# Mutational Analysis of a Modelled Antibody Fv against a Bacterial SinR Family Protein

## The target and the starting design

The target was a SinR family protein from bacteria, possibly one domain of a longer chain. The binder was an antibody Fv, a heavy and a light variable domain. None of these antibodies was made or assayed; structures and effects on binding alike are computed predictions.

Target sequence: MTVYLVSYDLNTPGQKHQKLLEAIKKYPGWARISESCYAIKTNSTVQAVYDALAAIIDRNDQLYIITVSKPWTGFGPKEVNEWLDSNL

Starting design, heavy and light chains: VH: EVQLVQSGAEVKKPGESLKISCQAFGYTFAYYAIEWIRQMPGQGLEWIGLIKPLVSDTNYNENFKGQATLSADKSSSTAYLQWSSLKASDTAMYFCARFRNKKHSNIYLDYWGQGTMVTVSS VL: DVVMTQTPLSLPVTPGEPASISCTSGQSLLNSYGNTYLHWYLQKPGQSPKLLIYKVSNRYSGVPDRFSGSGSGTDFTLKISRVEAEDVGVYFCSQILGIPVTFGQGTKLEIK

Predicted starting complex, target first:
């Protein structure tokens, strides 16, 4: 499985944000990095992840899908740090 | 290969309703919005609205709210345009087109159906 | 709604000669991320429109290099360096920055 960061910026969130999070949380592994940035673990390709999530957002919204791996560093919640150590 | 195949031409009387289909081939239907555009005889192009099949979200041109209804059936990879109470001025070629949201901020309508001619006359 | 205005509406051309079509938008087509969503379509006789140029100047896949687009802000131009018989049809500029999507009136290119 590969780990991607999913980074987004929604101009008019509302129900669209809820639908986007529901789709993100259906991947085999996920962690909330920030309000608008999630890590996911999946066998899907970067293009397949992008295509699925882009289908939910509007043409004025932003979406990036970026492959990530060790080494990593950061400051944040213990549970997120442990998720990154175990899954990257 | 990507294709959008629309239902055949229709001849209607004023006051009748319309339902035309747009069936998608060669790609994952749910991941791409379908946008509807019409072209009145000898005239330009007019956007009707869009549907996002994955989440059943729609947006309409204000000029057609209350007249046009967009729907999609993911199991048959088919989008539908319904039009209530047709008028002679609704005589047009109706197109469906696929909205592509490609990396590097590239968005466009890349594939169009062949069109469905709708003639409304008494 | 963003008004798109094309000139000329009719463009007779001798094969081998250049052609130029202007498109003016009622407001800037530049989005907050630096992209300008002005596109050009060609509708050949009896066919549906096909994407020709996207984001002002980018040729879509399979489009010959005799087609070029330019412009910024509200003023845009499509050029054909050497018109061929297969280029006959109606050319539309379009904005897709927002909804409703809007189109110019069309420019009918014909062989003289």
């Amino acid at each position: 499985m590969t780990v991607y960061l999913v980074s987004y910026d929604l101009n008019t969130p509302g129900q669209k944000h809820q639908k986007l999070l529901e789709a993100i949380k259906k991947y085999p592994g996920w962690a909330r990095i920030s309000e608008s940035c999630y890590a996911i673990k999946t066998n899907s390709t970067v293009q397949a992840v992008y295509d699925a999530l882009a289908a939910i957002i509007d043409r004025n919204d932003q979406l990036y899908i970026i492959t990530v791996s060790k080494p990593w560093t950061g400051f944040g919640p213990k549970e997120v740090n442990e998720w990154l150590d175990s899954n990257l | 290969e990507v294709q959008l195949v629309q239902s055949g031409a229709e001849v209607k009387k004023p006051g009748e309703s319309l339902k035309i289909s747009c069936q998608a081939f060669g790609y994952t239907f749910a991941y791409y919005a379908i946008e509807w555009i019409r072209q009145m005889p000898g005239q330009g192009l007019e956007w009707i609205g869009l549907i996002k099949p994955l989440v059943s979200d729609t947006n309409y041109n204000e000029n057609f709210k209350g007249q046009a209804t967009l729907s999609a059936d993911k199991s048959s990879s088919t989008a539908y345009l319904q039009w209530s109470s047709l008028k002679a001025s609704d005589t047009a070629m109706y197109f469906c087109a696929r909205f592509r949201n490609k990396k590097h901020s590239n968005i466009y309508l890349d594939y169009w159906g062949q069109g469905t001619m709708v003639t409304v006359s008494s | 709604d963003v008004v798109m205005t094309q000139t000329p509406l009719s463009l007779p051309v001798t094969p081998g000669e250049p052609a130029s079509i202007s498109c003016t938008s009622g407001q800037s087509l530049l989005n907050s991320y630096g992209n300008t969503y002005l596109h050009w379509y060609l509708q050949k006789p009896g066919q549906s429109p096909k994407l020709l140029i996207y984001k002002v100047s980018n040729r879509y896949s399979g489009v010959p290099d005799r087609f070029s687009g330019s412009g910024s802000g509200t003023d845009f131009t499509l050029k054909i360096s050497r018109v061929e018989a297969e280029d006959v049809g109606v050319y539309f500029c379009s904005q897709i920055l927002g909804i409703p999507v809007t189109f110019g009136q069309g420019t009918k290119l014909e062989i003289k």

Residues are numbered sequentially along each chain, not by an antibody scheme.

In the starting model, the heavy chain supplied the main contacts. From CDR-H1, Tyr31 lay against target Asp51 and Ala52, and Glu35 formed a salt bridge with target Arg59. In CDR-H2, Lys52 paired with target Asp58 and hydrogen-bonded to the backbone of Ile57, Leu54 covered Ala55 and Ile56, and Val55 and Asp57 both engaged Lys19. In CDR-H3, Phe99 and Ile107 rested on Arg59, while Asn101 hydrogen-bonded to Tyr50. The site thus combined a small greasy helical patch with charged residues on the helices and the neighbouring loop. Each variant below was built on the working design, meaning the best predicted so far.

## Heavy Ile107Met with light Tyr33Arg

This variant joined heavy Ile107Met, in CDR-H3, to light Tyr33Arg, in CDR-L1. Together the mutations were predicted to boost binding, and both were carried forward. Met107 kept the packing on target Arg59. Light Tyr33 had made only slight contact with Asp9, Asn11, Asn60 and Gln62; Arg33 formed a salt bridge with Asp9 and hydrogen bonds to Gln62 and the backbone of Asn60. Heavy Leu54 lost its packing on Ile56, and Asn101 its original hydrogen bond to Tyr50. The opposite charges of Arg33 and Asp9 probably contributed, though the two mutations were not separated.

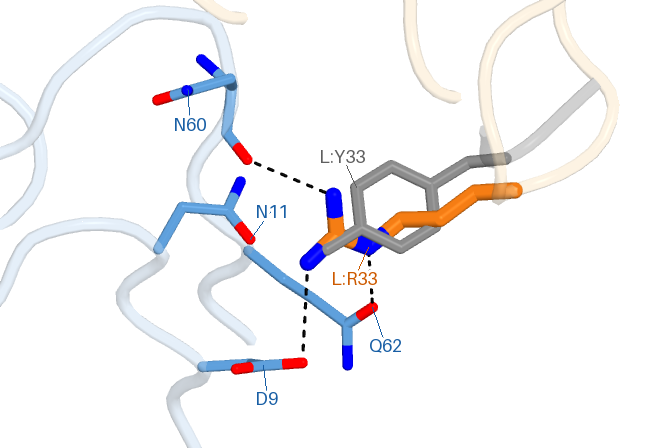
Light Tyr33Arg near target Asp9, Asn11, Asn60 and Gln62, with the old side chain in gray, the new one in orange and the target residues in blue. The close-ups each come from a single predicted structure, whose polar contacts are dashed; the text counts only contacts that most of the models share.

## Heavy Phe99Lys

Heavy Phe99Lys, in CDR-H3, was tested alone. The modelled interface deteriorated severely, and the working design stood. Phe99 had packed on target Arg59, whereas Lys99 could not be placed reliably. A likely reason is that lysine puts a second positive charge beside Arg59.

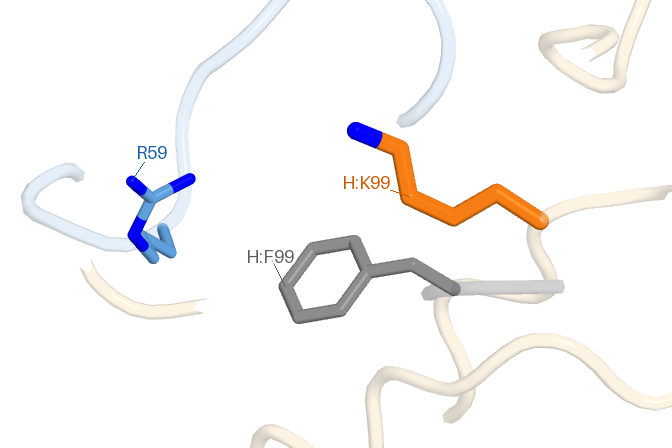
Heavy Phe99Lys beside target Arg59.

## Heavy Asn101Leu with light Leu97Gln

Here heavy Asn101Leu, in CDR-H3, accompanied light Leu97Gln, in CDR-L3. The pair was expected to enhance affinity and became part of the working design. Residue 101 was by now bonded to target Tyr50 through its backbone, and Leu101 retained that bond while adding packing on Ile57 and Arg59. Light residue 97 grazed Arg59 before and after. Heavy Val55 also gained a backbone hydrogen bond to Lys19. The new greasy contact with Ile57 offers a plausible explanation, but the effect of Gln97 was not isolated.

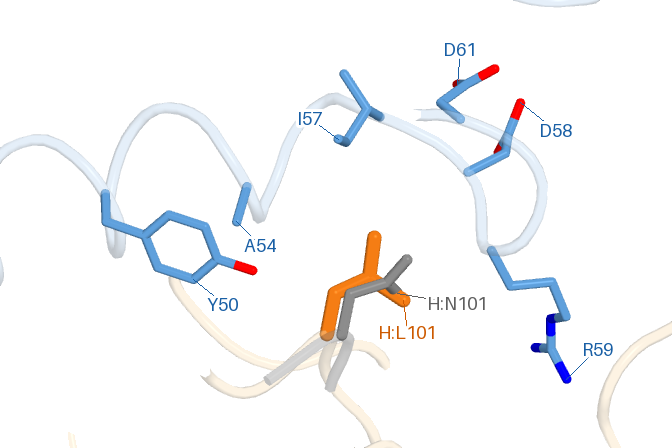
Heavy Asn101Leu near target Tyr50, Ala54, Ile57, Asp58, Arg59 and Asp61.

## Heavy Ala30Trp with heavy Val55Trp

Two tryptophans were introduced, Ala30Trp in CDR-H1 and Val55Trp in CDR-H2, both on the heavy chain. The combination was predicted to diminish binding greatly and was dropped. Ala30 had only brushed target Ala55, but Val55 had packed on Lys19 and Ile56 and held Lys19 through its backbone. Neither tryptophan settled into a dependable position. Their bulk may have been too great for the site, although the model cannot show which one did the damage.

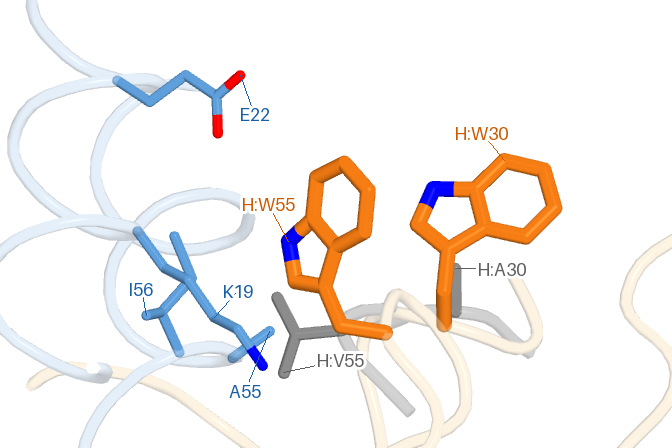
Heavy Val55Trp and Ala30Trp, laid onto the earlier design's pose, near target Lys19, Glu22, Ala55 and Ile56.

## Heavy Tyr31Phe with heavy Phe99Leu

This variant paired Tyr31Phe in CDR-H1 with Phe99Leu in CDR-H3, again on the heavy chain. It was expected to reduce affinity, and the working design was kept. Phe31 still covered target Asp51 and Ala52 and even reached Ala55. Leu99, by contrast, made only marginal contact with Arg59. Elsewhere, heavy Arg100 lost its salt bridge with Asp51, and Leu101 its packing on Arg59. Replacing the large aromatic ring at 99 with a smaller side chain may explain part of the loss, but Phe31 cannot be cleared.

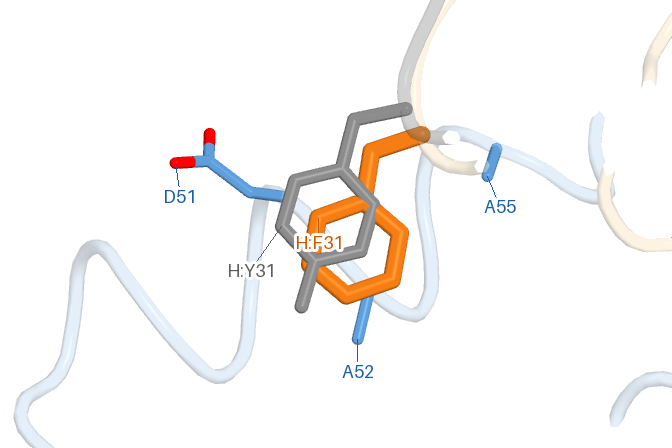
Heavy Tyr31Phe near target Asp51, Ala52 and Ala55.

## Heavy Asp57Ser with heavy Leu101Arg

The heavy chain next received Asp57Ser in CDR-H2 and Leu101Arg in CDR-H3. Binding was predicted to weaken, so neither mutation was retained. Asp57 had formed a salt bridge with target Lys19; Ser57 had no stable partner. Arg101 packed on Tyr50 and Ile57 and hydrogen-bonded to the backbone of Asp58 and Asp61, but the backbone bond to Tyr50 and the packing on Arg59 were gone. Val55's bond to Lys19 and Arg100's salt bridge with Asp51 also disappeared. Serine's lack of charge accounts for the lost Lys19 pairing, though perhaps not for the whole decline.

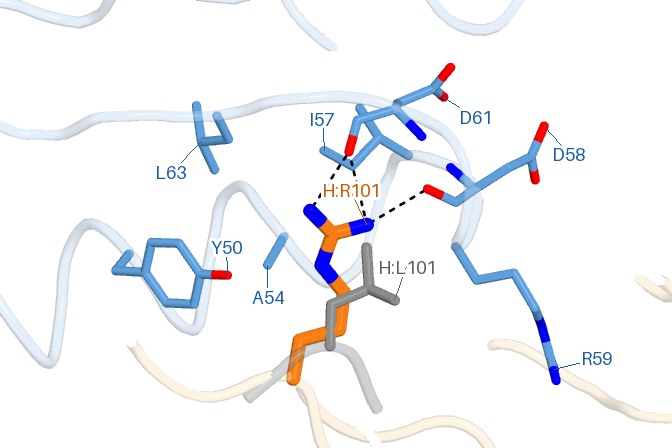
Heavy Leu101Arg near target Tyr50, Ala54, Ile57, Asp58, Arg59, Asp61 and Leu63.

## Heavy Leu54Ile with heavy Lys103Ala

Leu54Ile in CDR-H2 was combined with Lys103Ala in CDR-H3, both heavy. The change was expected to hurt badly, and the working design remained in place. Leu54 had packed on target Ala55, while Lys103 had only skimmed Gln47 and Tyr50. Neither replacement could be positioned with assurance. Isoleucine is as greasy as leucine and similar in size, so the contacts do not explain so large a drop.

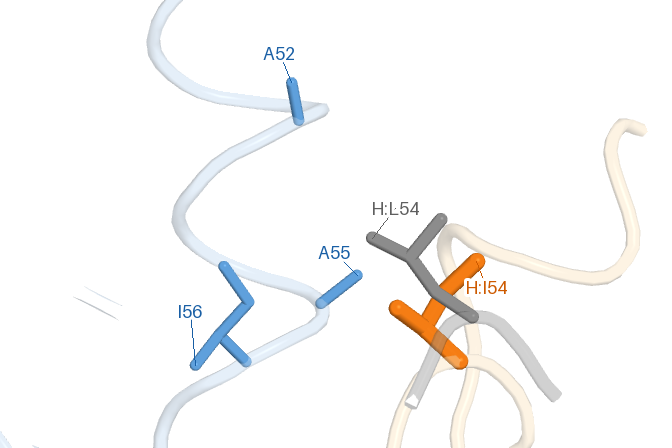
Heavy Leu54Ile near target Ala52, Ala55 and Ile56.

## Heavy Val55Ser with light Arg33Lys

Heavy Val55Ser, in CDR-H2, was tried together with light Arg33Lys, in CDR-L1. The modelled interface deteriorated sharply, and both mutations were set aside. Val55 had packed on target Lys19 and Ile56, and light Arg33 had hydrogen-bonded to Gln62 and the backbone of Asn60. Neither new side chain had a trustworthy placement. Serine is smaller and more polar than valine, which suits Ile56 poorly; lysine keeps the positive charge of arginine, but its share in the loss is unknown.

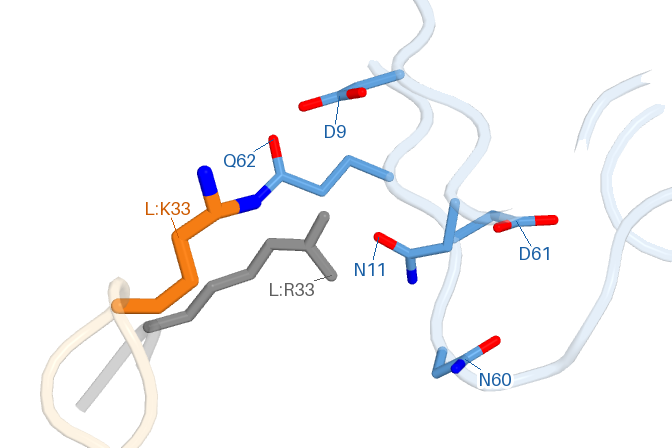
Light Arg33Lys near target Asp9, Asn11, Asn60, Asp61 and Gln62.

## Heavy Leu54Gln with heavy Arg100His

This variant carried heavy Leu54Gln, in CDR-H2, and heavy Arg100His, in CDR-H3. It was predicted to diminish binding strongly and was not adopted. Leu54 had rested on target Ala55, and Arg100 had formed a salt bridge with Asp51. The model fixed neither Gln54 nor His100 convincingly. Glutamine's polarity probably suits the greasy patch less well, and histidine is a less dependable positive charge opposite Asp51.

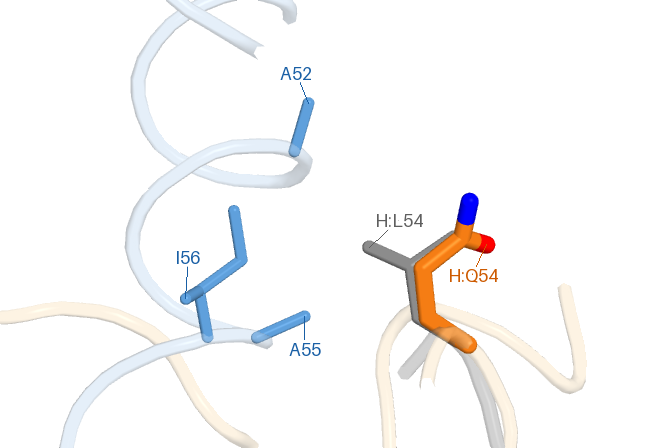
Heavy Leu54Gln, laid onto the earlier design's pose, near target Ala52, Ala55 and Ile56.

## Heavy Leu54Trp with heavy Leu101Lys

Leu54Trp and Leu101Lys, in heavy CDR-H2 and CDR-H3, were introduced together. A large fall in affinity was expected, and the working design went unchanged. Trp54 actually spread over target Ala52, Ala55 and Ile56. Lys101 kept the backbone bond to Tyr50 and the packing on Ile57, and bonded to the backbone of Arg59 and Asp61, but no longer packed on Arg59. Arg100 also lost its salt bridge with Asp51. The extra contacts evidently did not compensate, and they leave the size of the loss unexplained.

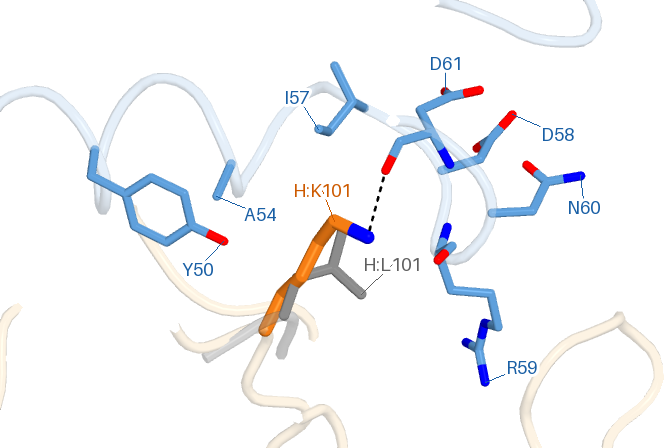
Heavy Leu101Lys near target Tyr50, Ala54, Ile57, Asp58, Arg59, Asn60 and Asp61.

## Heavy Ala30Phe with heavy Tyr31Asn

Two neighbours in heavy CDR-H1 changed at once: Ala30Phe and Tyr31Asn. This was expected to hurt severely, and neither was kept. Ala30 had made a glancing contact with target Ala55, and Tyr31 had packed on Asp51 and Ala52. Both replacements were left without a reliable position. Asparagine lacks tyrosine's broad aromatic ring, a probable handicap, but the bulk added at 30 may have mattered as well.

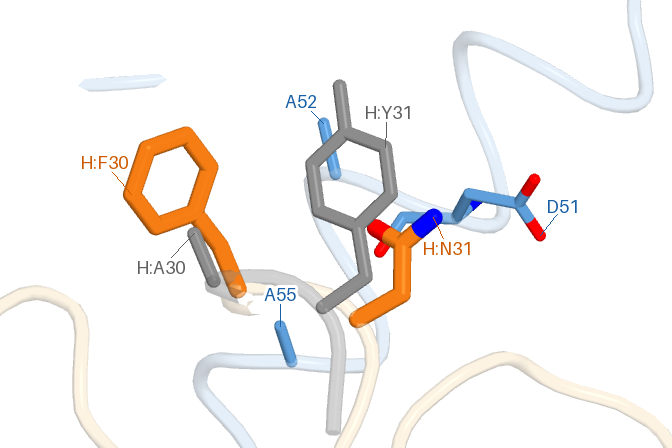
Heavy Tyr31Asn and Ala30Phe, laid onto the earlier design's pose, near target Asp51, Ala52 and Ala55.

## Heavy Arg100Tyr with light Val101Trp

Heavy Arg100Tyr, in CDR-H3, was joined by light Val101Trp, in CDR-L3. Binding was predicted to suffer heavily, and the working design was preserved. Heavy Arg100 had paired with target Asp51, while light Val101 had lightly touched Arg59. Neither new side chain was placed with certainty. Tyrosine has no positive charge to offer Asp51, a likely contributor, though Trp101 was not tested separately.

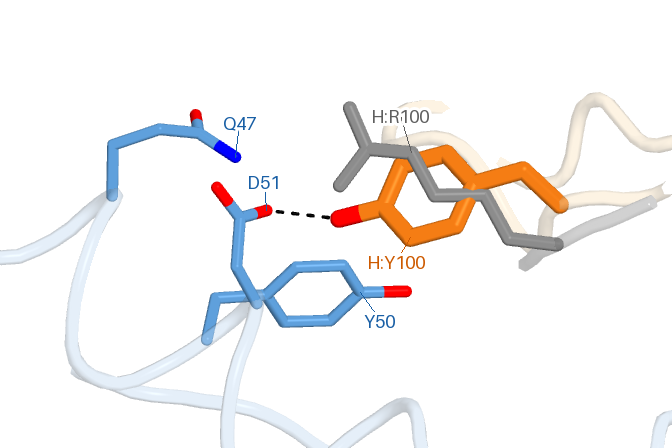
Heavy Arg100Tyr near target Gln47, Tyr50 and Asp51.

## Heavy Phe99Tyr

Heavy Phe99Tyr, in CDR-H3, was another single mutation. It was expected to reduce affinity greatly and was rejected. Tyr99 still packed on target Arg59, but light Ile99 lost its own packing there. The added polar hydroxyl may be poorly tolerated; the contacts alone do not account for such a large effect.

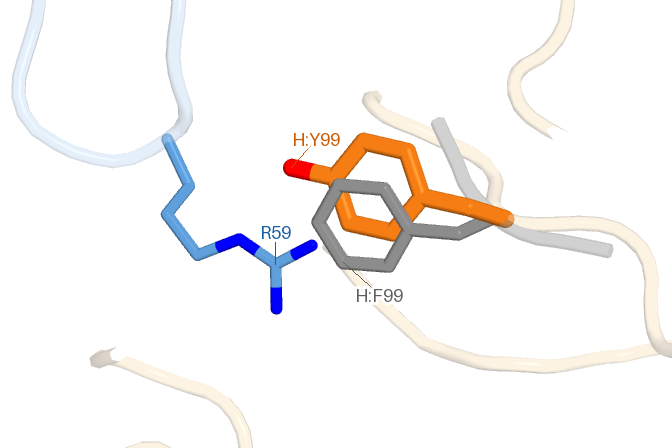
Heavy Phe99Tyr beside target Arg59.

## Heavy Lys103Pro

Heavy Lys103Pro, in CDR-H3, was also made alone. The modelled interface improved, and proline entered the working design. Lys103 had only skirted target Gln47 and Tyr50, whereas Pro103 packed on Tyr50. A compact, nonpolar side chain probably suits that aromatic neighbour better than a charged one.

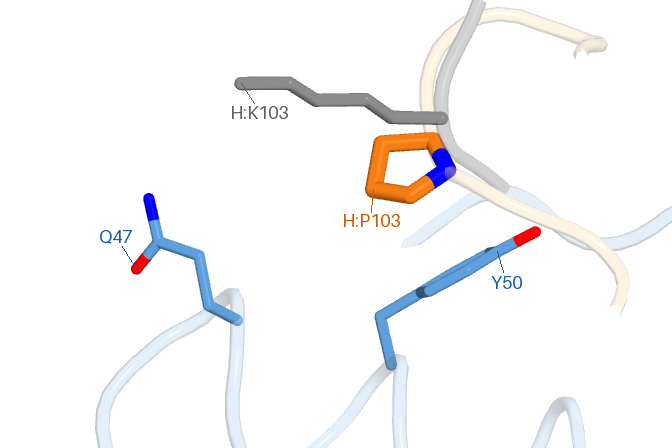
Heavy Lys103Pro near target Gln47 and Tyr50.

## Heavy Tyr31Asn with heavy Leu101Gln

Tyr31Asn returned, this time with Leu101Gln in heavy CDR-H3. The pair was predicted to diminish binding markedly, so the working design was retained. Tyr31 had packed on target Asp51, Ala52 and Ala55; Asn31 merely touched them. Gln101 likewise made only faint contacts, losing the backbone bond to Tyr50 and the packing on Ile57 and Arg59. Lys52's bond to the backbone of Ile56 and Arg100's salt bridge with Asp51 vanished too. Both replacements are more polar and cover less greasy surface, a plausible joint cause.

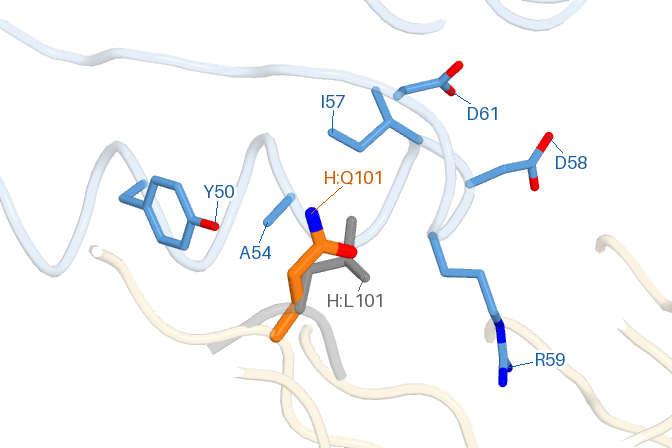
Heavy Leu101Gln near target Tyr50, Ala54, Ile57, Asp58, Arg59 and Asp61.

## Heavy Leu54Ala with heavy Leu101Phe

The heavy chain here combined Leu54Ala, in CDR-H2, with Leu101Phe, in CDR-H3. Affinity was expected to drop steeply, and neither mutation was carried forward. Leu54 had packed on target Ala55 and Ile56, but Ala54 scarcely met Ala55. Phe101 packed on Ile57, Asp58 and Arg59, yet the backbone bond to Tyr50 was lost, as was Lys52's bond to the backbone of Ile56. Alanine's small size probably explains the bared patch; Phe101's own effect remains unresolved.

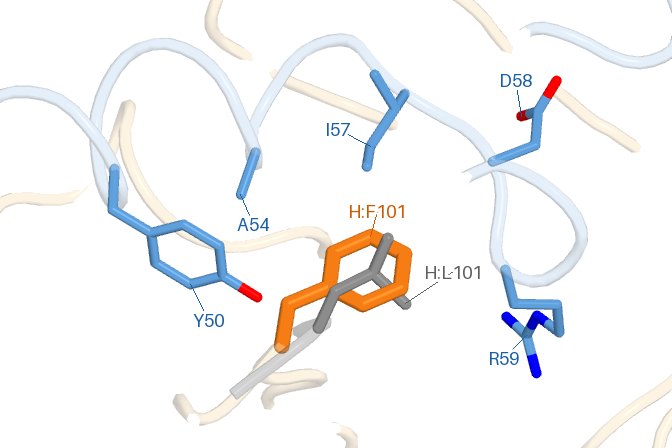
Heavy Leu101Phe near target Tyr50, Ala54, Ile57, Asp58 and Arg59.

## The final design

The best predicted design was therefore the working design containing heavy Asn101Leu, Lys103Pro and Ile107Met, and light Tyr33Arg and Leu97Gln. Its binding was predicted to be far stronger than that of the starting design.

Final design, heavy and light chains: VH: EVQLVQSGAEVKKPGESLKISCQAFGYTFAYYAIEWIRQMPGQGLEWIGLIKPLVSDTNYNENFKGQATLSADKSSSTAYLQWSSLKASDTAMYFCARFRLKPHSNMYLDYWGQGTMVTVSS VL: DVVMTQTPLSLPVTPGEPASISCTSGQSLLNSRGNTYLHWYLQKPGQSPKLLIYKVSNRYSGVPDRFSGSGSGTDFTLKISRVEAEDVGVYFCSQIQGIPVTFGQGTKLEIK

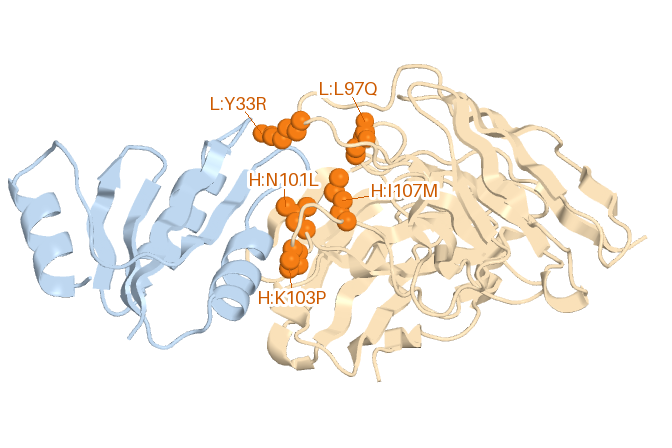
The whole final complex, with the target in pale blue, the binder in pale orange and the side chains that differ from the start as orange spheres.

## What this target wants from a binder

The predictions favor a binder that covers the greasy patch around target Ala52, Ala55 and Ile56 and answers the charges around it. At heavy 54, leucine was preferred: isoleucine, glutamine, tryptophan and alanine all accompanied large predicted losses, though always beside a second mutation. Valine at 55 is similarly favored over tryptophan or serine, with the same reservation. At heavy 31, an aromatic side chain appears preferable to asparagine.

Beside target Arg59, heavy Phe99 has the clearest support, since lysine and tyrosine each failed alone in the predictions. Heavy Leu101 suits Ile57 and Arg59; arginine, lysine, glutamine and phenylalanine came with poorer predictions, always in pairs. Proline at 103, tested alone, is favored against Tyr50.

Charge matching is the other theme. The models favor heavy Asp57 facing Lys19, heavy Arg100 facing Asp51 and light Arg33 near Asp9, although their replacements were never tested singly. Heavy Glu35 and Lys52 pair with Arg59 and Asp58 but were not varied, so their importance is only inferred. What the predictions advise against is adding positive charge at heavy 99, putting polar side chains on the greasy patch, and assuming that more contacts mean better binding.